The target is ZnuC, the ATP-binding protein of the bacterial high-affinity zinc uptake system.

Target sequence: MSNAISIQDLHVSYYGNEAVKGVSLSIDTGNLVGIIGPNGAGKSTLLKSMLNLIPLDKGNVKILGQKVKDVRKKIAYVPQRNDIDWDFPITVLDAVLIGTYPNLSIFKRPGKKEKEWAYECLQRVGMEDFSKRQIGELSGGQQQRVFLARALAQRAEIFFLDEPFVGVDVTSEETIVKILKELCWQGKTVMVVHHDLSKATSYFNKLILLNKELISYGSTTEVFQSTVIEKAYQGQFAFLTEMGV

Starting nanobody, numbered sequentially along the chain: EVQLLESGGGLVQPGGSLRLSCAASGFLIDGGFMSWVRQAPGKGPEWVSGINGGTDSTYYARSVKGRFTISRDNSKNTLYLQMNSLRAEDTAVYYCARAEPLFGKSGFSLYFEYRGQGTLVTVSS

A model of the two together, with the target as the first chain:
Amino acid sequence: MSNAISIQDLHVSYYGNEAVKGVSLSIDTGNLVGIIGPNGAGKSTLLKSMLNLIPLDKGNVKILGQKVKDVRKKIAYVPQRNDIDWDFPITVLDAVLIGTYPNLSIFKRPGKKEKEWAYECLQRVGMEDFSKRQIGELSGGQQQRVFLARALAQRAEIFFLDEPFVGVDVTSEETIVKILKELCWQGKTVMVVHHDLSKATSYFNKLILLNKELISYGSTTEVFQSTVIEKAYQGQFAFLTEMGV
Amino acid sequence: EVQLLESGGGLVQPGGSLRLSCAASGFLIDGGFMSWVRQAPGKGPEWVSGINGGTDSTYYARSVKGRFTISRDNSKNTLYLQMNSLRAEDTAVYYCARAEPLFGKSGFSLYFEYRGQGTLVTVSS
């Protein structure tokens, strides 16, 4: 599989504002891709439109050569933490176990194998000792690790994470990044909406630089140059400091 | 073809009881997470209760805990909601749904797979 995501002439309006303006790009499998850009650039809107979570004004999105609705089970999504109902009365293990359900055949029920796999996914993120806790009782970093474990339990081919490091401690961030890199080394494809430019080069091998339009897409070394970044961040002094320019 | 058919709604007095049924076809009722969701006139959907097919764990919204009981009969592939001590605020269309538990603000999962057409419960004197 060489193509994971294909976007053709994508236009999206969100709350009355055109947030994505004619974006076209193709993303090959096995990449850890960062979506970067200034506030209001349409980063989360682009990600949600690729997932068919919001309606498109125009354009086409294909994932693994198919419509999103036909490959939904191969796609894992970790939303922004503020999009999650932390008051939902579910334990850590039960939340991760439910991640195994999309891959079950329509005529099977979850059993011992699914519970063991859910527990292994919790172990991979270092949360096995919290299996009986309610998800709302956890720190932000612990919550993100649980949601990553839930995504791992799905055994998806493509992972979408929306600002996964906001409100997350450094140790949890390092654990999450290590796991995302391992997924890509195994041939999976990972898309991350990311705000902080200071670590973009160490986290991602490909970058999408967005400011409502596609400014640049390519290898991190090609995109993460001051001349390219300035096209999206013009007038924002903080980005120069983060790049060390 | 996947179908969910709710039944058992009707008019009941405050303090009364009703039992809702949801007959499923095209998938196993215990193969996923099953929920009851309700929608009162002019309001958005409200998650009511759920049962985890993998653990048999049951879950209830605070507004119904202690009054409602979710259950299932795997031999009939049917989900139930026993509603006791009904109140006027329980008046709504009740839907069963095969959906992952909510990780969003509305009480629905990201990938809302299937729901039925609903059954109306009216609690009035």
């Amino acid at each position: 599989m060489s193509n994971a995501i294909s976007i053709q002439d994508l236009h999206v309006s969100y709350y009355g504002n055109e947030a994505v303006k004619g974006v076209s790009l193709s993303i090959d499998t096995g990449n850890l891709v960062g979506i970067i850009g200034p506030n209001g650039a349409g980063k989360s809107t682009l990600l949600k439109s690729m997932l068919n979570l919001i309606p498109l004004d125009k354009g086409n999105v294909k994932i693994l050569g198919q419509k999103v609705k036909d490959v939904r089970k191969k796609i894992a999504y970790v939303p922004q933490r503020n999009d999650i109902d932390w008051d939902f009365p579910i334990t850590v293990l039960d939340a991760v176990l439910i991640g195994t359900y999309p891959n079950l055949s329509i005529f099977k029920r979850p059993g011992k194998k699914e519970k063991e796999w859910a527990y292994e996914c919790l172990q991979r993120v270092g949360m096995e000792d919290f299996s009986k806790r309610q998800i709302g009782e956890l720190s932000g970093g612990q919550q993100q690790r649980v949601f990553l474990a839930r995504a791992l339990a799905q055994r998806a081919e493509i992972f979408f994470l929306d600002e996964p490091f906001v409100g997350v401690d450094v140790t949890s961030e390092e654990t999450i990044v290590k796991i995302l890199k391992e997924l890509c080394w195994q041939g999976k494809t990972v898309m991350v909406v990311h705000h902080d430019l200071s670590k973009a080069t160490s986290y991602f091998n490909k970058l999408i630089l967005l400011n409502k339009e596609l400014i640049s897409y390519g290898s991190t070394t090609e995109v993460f140059q001051s001349t390219v970044i300035e096209k999206a961040y013009q007038g924002q002094f903080a980005f120069l400091t983060e790049m060390g320019v | 073809e996947v179908q969910l058919l709710e039944s058992g709604g009707g008019l009941v007095q405050p303090g009364g009881s009703l039992r809702l049924s949801c007959a499923a076809s095209g998938f196993l009722i215990d193969g996923g997470f099953m929920s009851w969701v309700r929608q009162a006139p002019g309001k958005g959907p409200e998650w009511v209760s759920g049962i985890n097919g993998g653990t048999d764990s049951t879950y209830y919204a605070r507004s119904v805990k202690g009054r409602f009981t979710i259950s299932r009969d795997n031999s009939k592939n049917t989900l139930y909601l026993q509603m006791n001590s009904l109140r006027a605020e329980d008046t709504a269309v009740y839907y069963c749904a095969r959906a992952e538990p909510l990780f969003g603000k509305s009480g629905f999962s990201l990938y809302f797979e299937y729901r039925g057409q609903g059954t109306l419960v009216t609690v009035s004197s």

All structures and binding effects here are model predictions, and experiments might show something different.

## Trial 1: L110->V

The binder's L110, in CDR3, rests against target L53. Shortening it to valine leaves the modelled interface about as good as before. V110 still meets L53, touches target Y77 and makes a backbone hydrogen bond to target R72. Either aliphatic side chain seems adequate, and the starting design is retained.

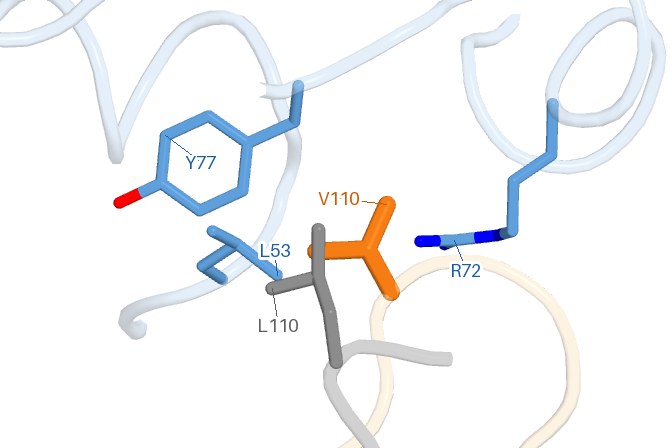
L110->V beside target L53, R72 and Y77, with the old side chain gray, the new one orange and target residues blue. The close-ups each come from a single predicted structure, whose polar contacts are dashed; some don't hold up in repeat predictions, and the text doesn't count them.

## Trial 2: F33->Y

This mutation adds a hydroxyl to F33, a CDR1 ring lying against target I98. The modelled interface deteriorates, so phenylalanine stays. Tyrosine keeps the I98 contact, which leaves the loss unexplained, though burying a polar group beside a hydrocarbon side chain may be costly.

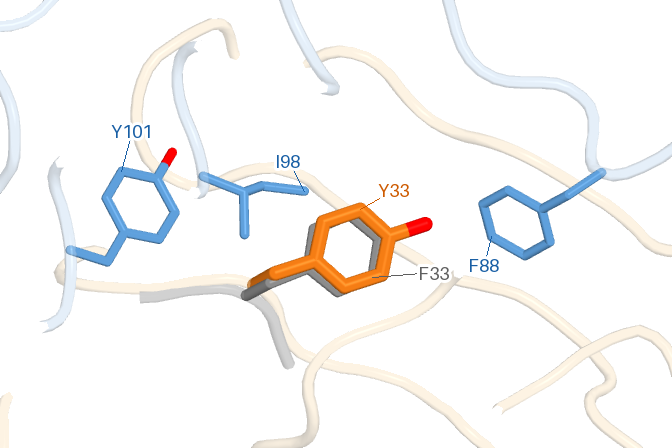
F33->Y with target F88, I98 and Y101.

## Trial 3: G31->D/L110->F

G31 in CDR1 only grazes target Y101, L104, K108, R109 and P110, while the binder's L110 contacts target L53. Enlarging both is predicted to destabilize the complex severely, and the pair is discarded. The binder can no longer be placed reliably on the target. Crowding is plausible, but this trial cannot show which mutation is responsible.

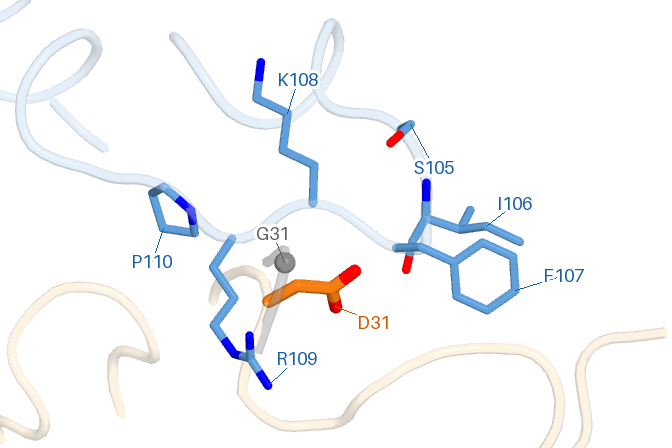
G31->D with the target stretch from S105 to P110.

## Trial 4: K105->N/Y111->F

In CDR3, K105 lies against target D83, and Y111 against target R72. Removing the charge of one and the hydroxyl of the other makes little difference to predicted stability, so neither mutation is kept. N105 has no lasting partner, whereas F111 stays on R72, suggesting that the ring suffices for that contact. Nearby, the binder's F103 replaces its L102 against target F88.

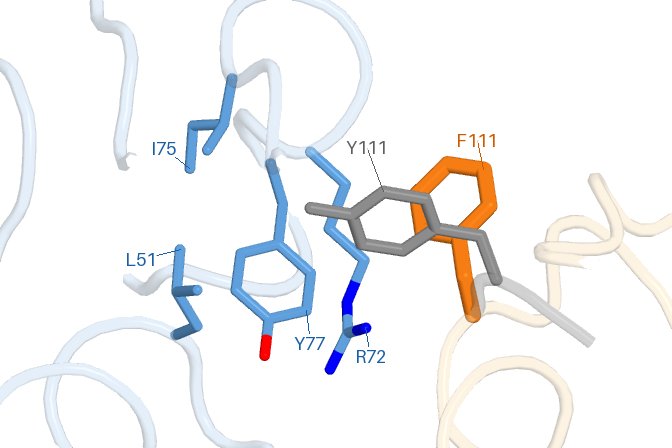
Y111->F with target L51, R72, I75 and Y77.

## Trial 5: D30->T

Threonine replaces D30, a CDR1 residue that forms a salt bridge with target R109. The mutation is predicted to destabilize the complex and is dropped. T30 still touches the arginine but cannot pair with its charge, so the value of this position probably lies in the carboxylate.

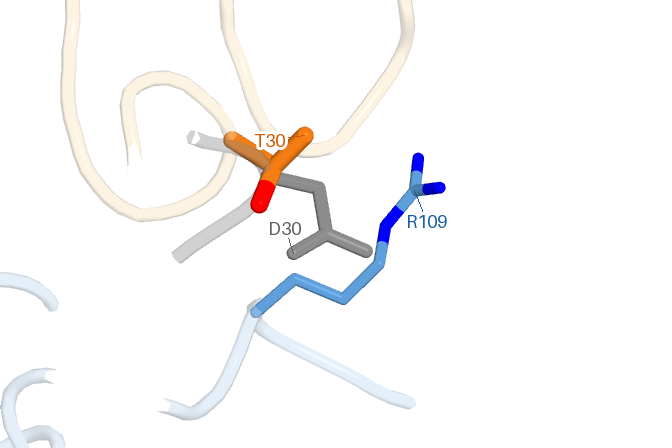
D30->T beside target R109.

## Trial 6: L28->I/G31->A

L28 in CDR1 contacts target F107 and K108 and shares a backbone hydrogen bond with target I106. The binder's G31 skims the same loop. With both mutated, the modelled interface improves, making this the best design so far.

I28 preserves the leucine's contacts, and A31 settles against target I106. Elsewhere, the binder's G53 and F103 gain backbone hydrogen bonds to target R109 and D85, respectively, and F103 takes over from L102 on target F88. The alanine methyl may fill a small gap, although neither mutation is tested alone.

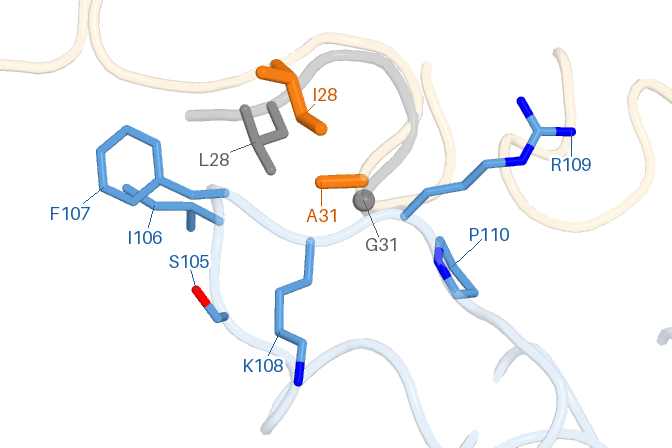
L28->I/G31->A with the target stretch from S105 to P110.

## Trial 7: N52->V/L110->F

N52 in CDR2 hydrogen-bonds to target Y101, and the binder's L110 now sits among target L53, I75 and Y77. Replacing them with valine and phenylalanine is predicted to stabilize the complex, and both mutations are carried forward.

The binder shifts position. V52 meets target D94, while F110 has no consistent contact. The backbones of binder G53 and G54 trade their former partners for target Y101 and K115, framework W47 reaches target P89, and I28 leaves target K108. The benefit may come from this reseating and cannot be assigned to either mutation.

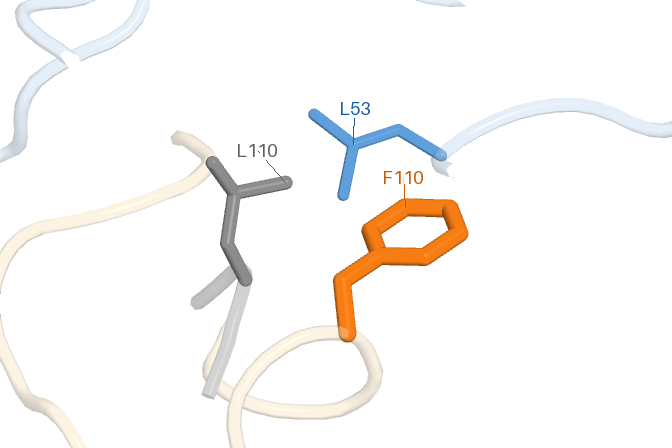
L110->F near target L53, with the old binder laid onto the new pose.

## Trial 8: Y59->W/F103->W

Y59 in CDR2 lies across target P89, I90, T91 and D94, hydrogen-bonding to the last two. F103 in CDR3 merely brushes target Y77. With tryptophan at both positions, the modelled interface deteriorates sharply, and the pair is rejected. No dependable binding arrangement emerges. Losing the tyrosine's close fit and hydroxyl is a likely cause, though added bulk at position 103 could contribute.

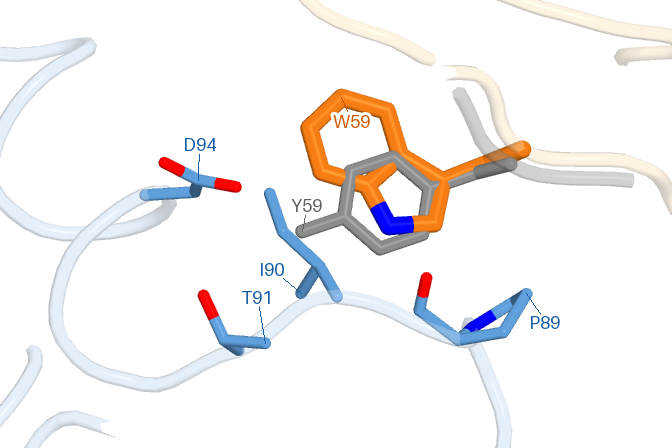
Y59->W with target P89, I90, T91 and D94.

## Trial 9: A31->D

In the best design so far, A31 lightly touches target I106, K108, R109 and P110. Aspartate here is predicted to destabilize the complex greatly, so alanine remains.

D31 makes only glancing contacts and forms no salt bridge, despite the positive charges nearby. The binder's I28 loses its backbone bond to target I106, T55 its bond to target D94, and F108 its contact with target F88. New CDR3 contacts do not compensate. Together with trial 3, this suggests that a larger, charged side chain fits poorly beside this target loop.

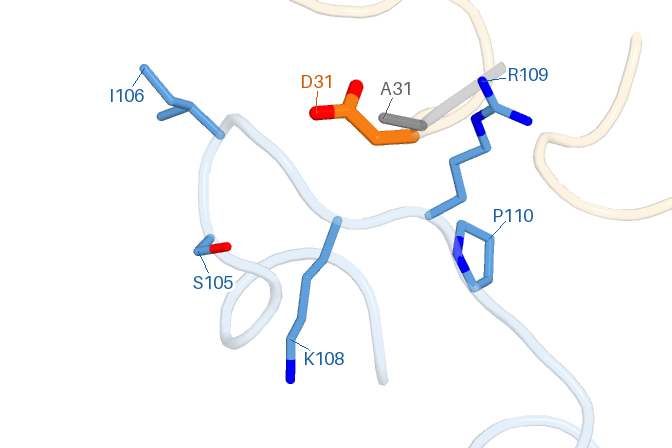
A31->D with target S105, I106, K108, R109 and P110.

## Trial 10: T55->M/K105->T

T55 in CDR2 hydrogen-bonds to target D94, and K105 in CDR3 touches target D83. Predicted stability is essentially unchanged when both are replaced, and the pair is not adopted. M55 rests on target L97, while T105 finds no regular partner. Hydrophobic contact may offset the lost bond, or both positions may simply contribute little.

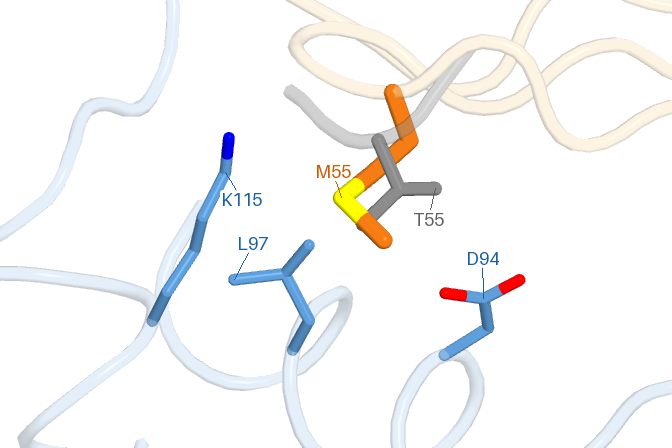
T55->M with target D94, L97 and K115.

## Trial 11: G53->W/F108->Y

G53 in CDR2 bonds through its backbone to target Y101, and F108 in CDR3 leans on target F88. The modelled interface deteriorates markedly with these mutations, which are set aside.

The binder moves on the target. W53 keeps the bond and reaches target P110, Y108 turns to target L53, and F110 meets target L53 and R72. However, binder Y59 loses its bond to the backbone of target T91. A bulky ring in place of glycine may force the shift, but the two effects are not separated.

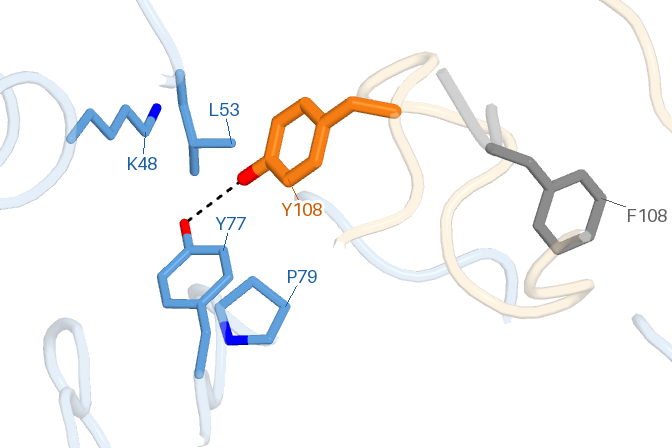
F108->Y with target K48, L53, Y77 and P79, the old binder laid onto the new pose.

## Trial 12: F103->V

Valine replaces F103, the CDR3 ring in marginal contact with target Y77. The modelled interface holds roughly level, and phenylalanine is retained. V103 grazes target D83 and D85, while the binder's T55, K105 and F108 lose their respective contacts with target D94, D83 and F88. Neither the ring nor those contacts appear essential.

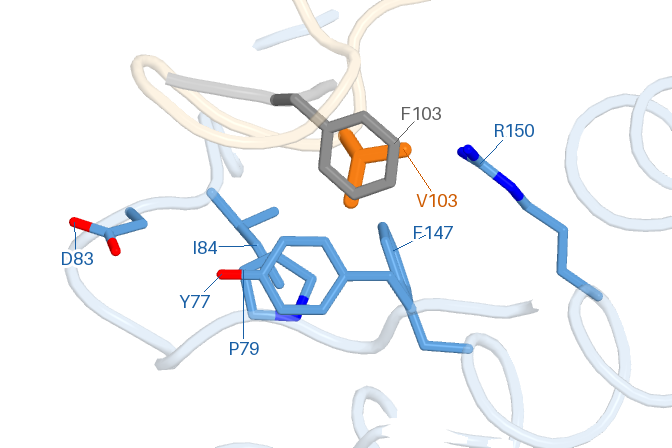
F103->V with target Y77, P79, D83, I84, F147 and R150.

## Trial 13: F108->M/Y111->W

Within CDR3, F108 contacts target F88, and Y111 currently lacks a stable partner. The double mutation is predicted to be about neutral and is left behind. W111 reaches target R72 and P102, but M108 makes no persistent contact, and binder T55 loses its bond to target D94. The gains and losses may cancel.

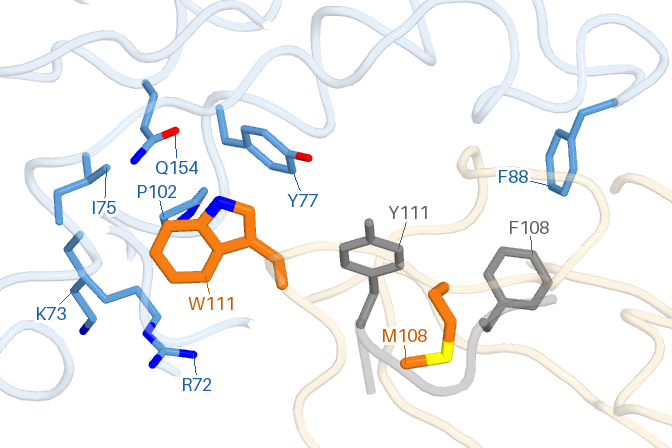
F108->M/Y111->W with target R72, K73, I75, Y77, F88, P102 and Q154.

## Trial 14: A99->W

A99, near the start of CDR3, has no sustained contact with the target. Tryptophan in its place is predicted to stabilize the complex and is kept. W99 lies against target F88, which the binder's F108 no longer touches. The broad indole ring probably covers this aromatic side chain better than the earlier arrangement does.

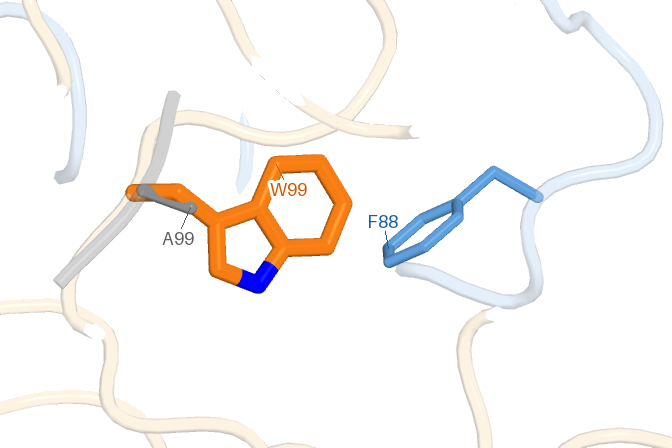
A99->W beside target F88.

## What this target wants from a binder

The best design overall carries L28->I/G31->A/N52->V/A99->W/L110->F. Its modelled interface improves greatly on the starting one, although the structure is predicted with only moderate confidence.

Final sequence: EVQLLESGGGLVQPGGSLRLSCAASGFIIDAGFMSWVRQAPGKGPEWVSGIVGGTDSTYYARSVKGRFTISRDNSKNTLYLQMNSLRAEDTAVYYCARWEPLFGKSGFSFYFEYRGQGTLVTVSS

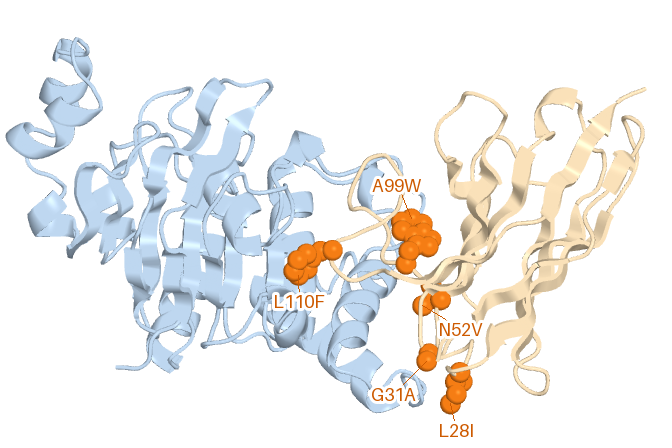
The whole final complex, with the target pale blue, the binder pale orange and side chains that differ from the start as orange spheres.

The predictions favor a hydrophobic cluster around target F88, supplied by binder F33, W47, W99, P101 and L102. Of the retained mutations, only the tryptophan at 99 shows a benefit in isolation. Beside this cluster, they favor tyrosine at binder position 59, whose ring covers target P89 and I90 while it hydrogen-bonds to T91 and D94.

Along the target loop from I106 to R109, the preferred CDR1 has an aliphatic residue at 28 with its backbone bond intact, aspartate at 30 for the salt bridge, and a small, uncharged residue at 31. Binder E100 forms another salt bridge, with target R150, though it is never varied. V52 and F110 are favored as a pair, with F110 ending up against target L53, R72 and I75. Binder positions 55, 103, 105, 108 and 111 tolerate some substitutions without predicted gain.

The predictions argue against aspartate at 31, a hydroxyl on the ring at 33, and loss of the charge at 30. Tryptophan at 53 or 59 also looks risky, though each is seen only alongside a second mutation.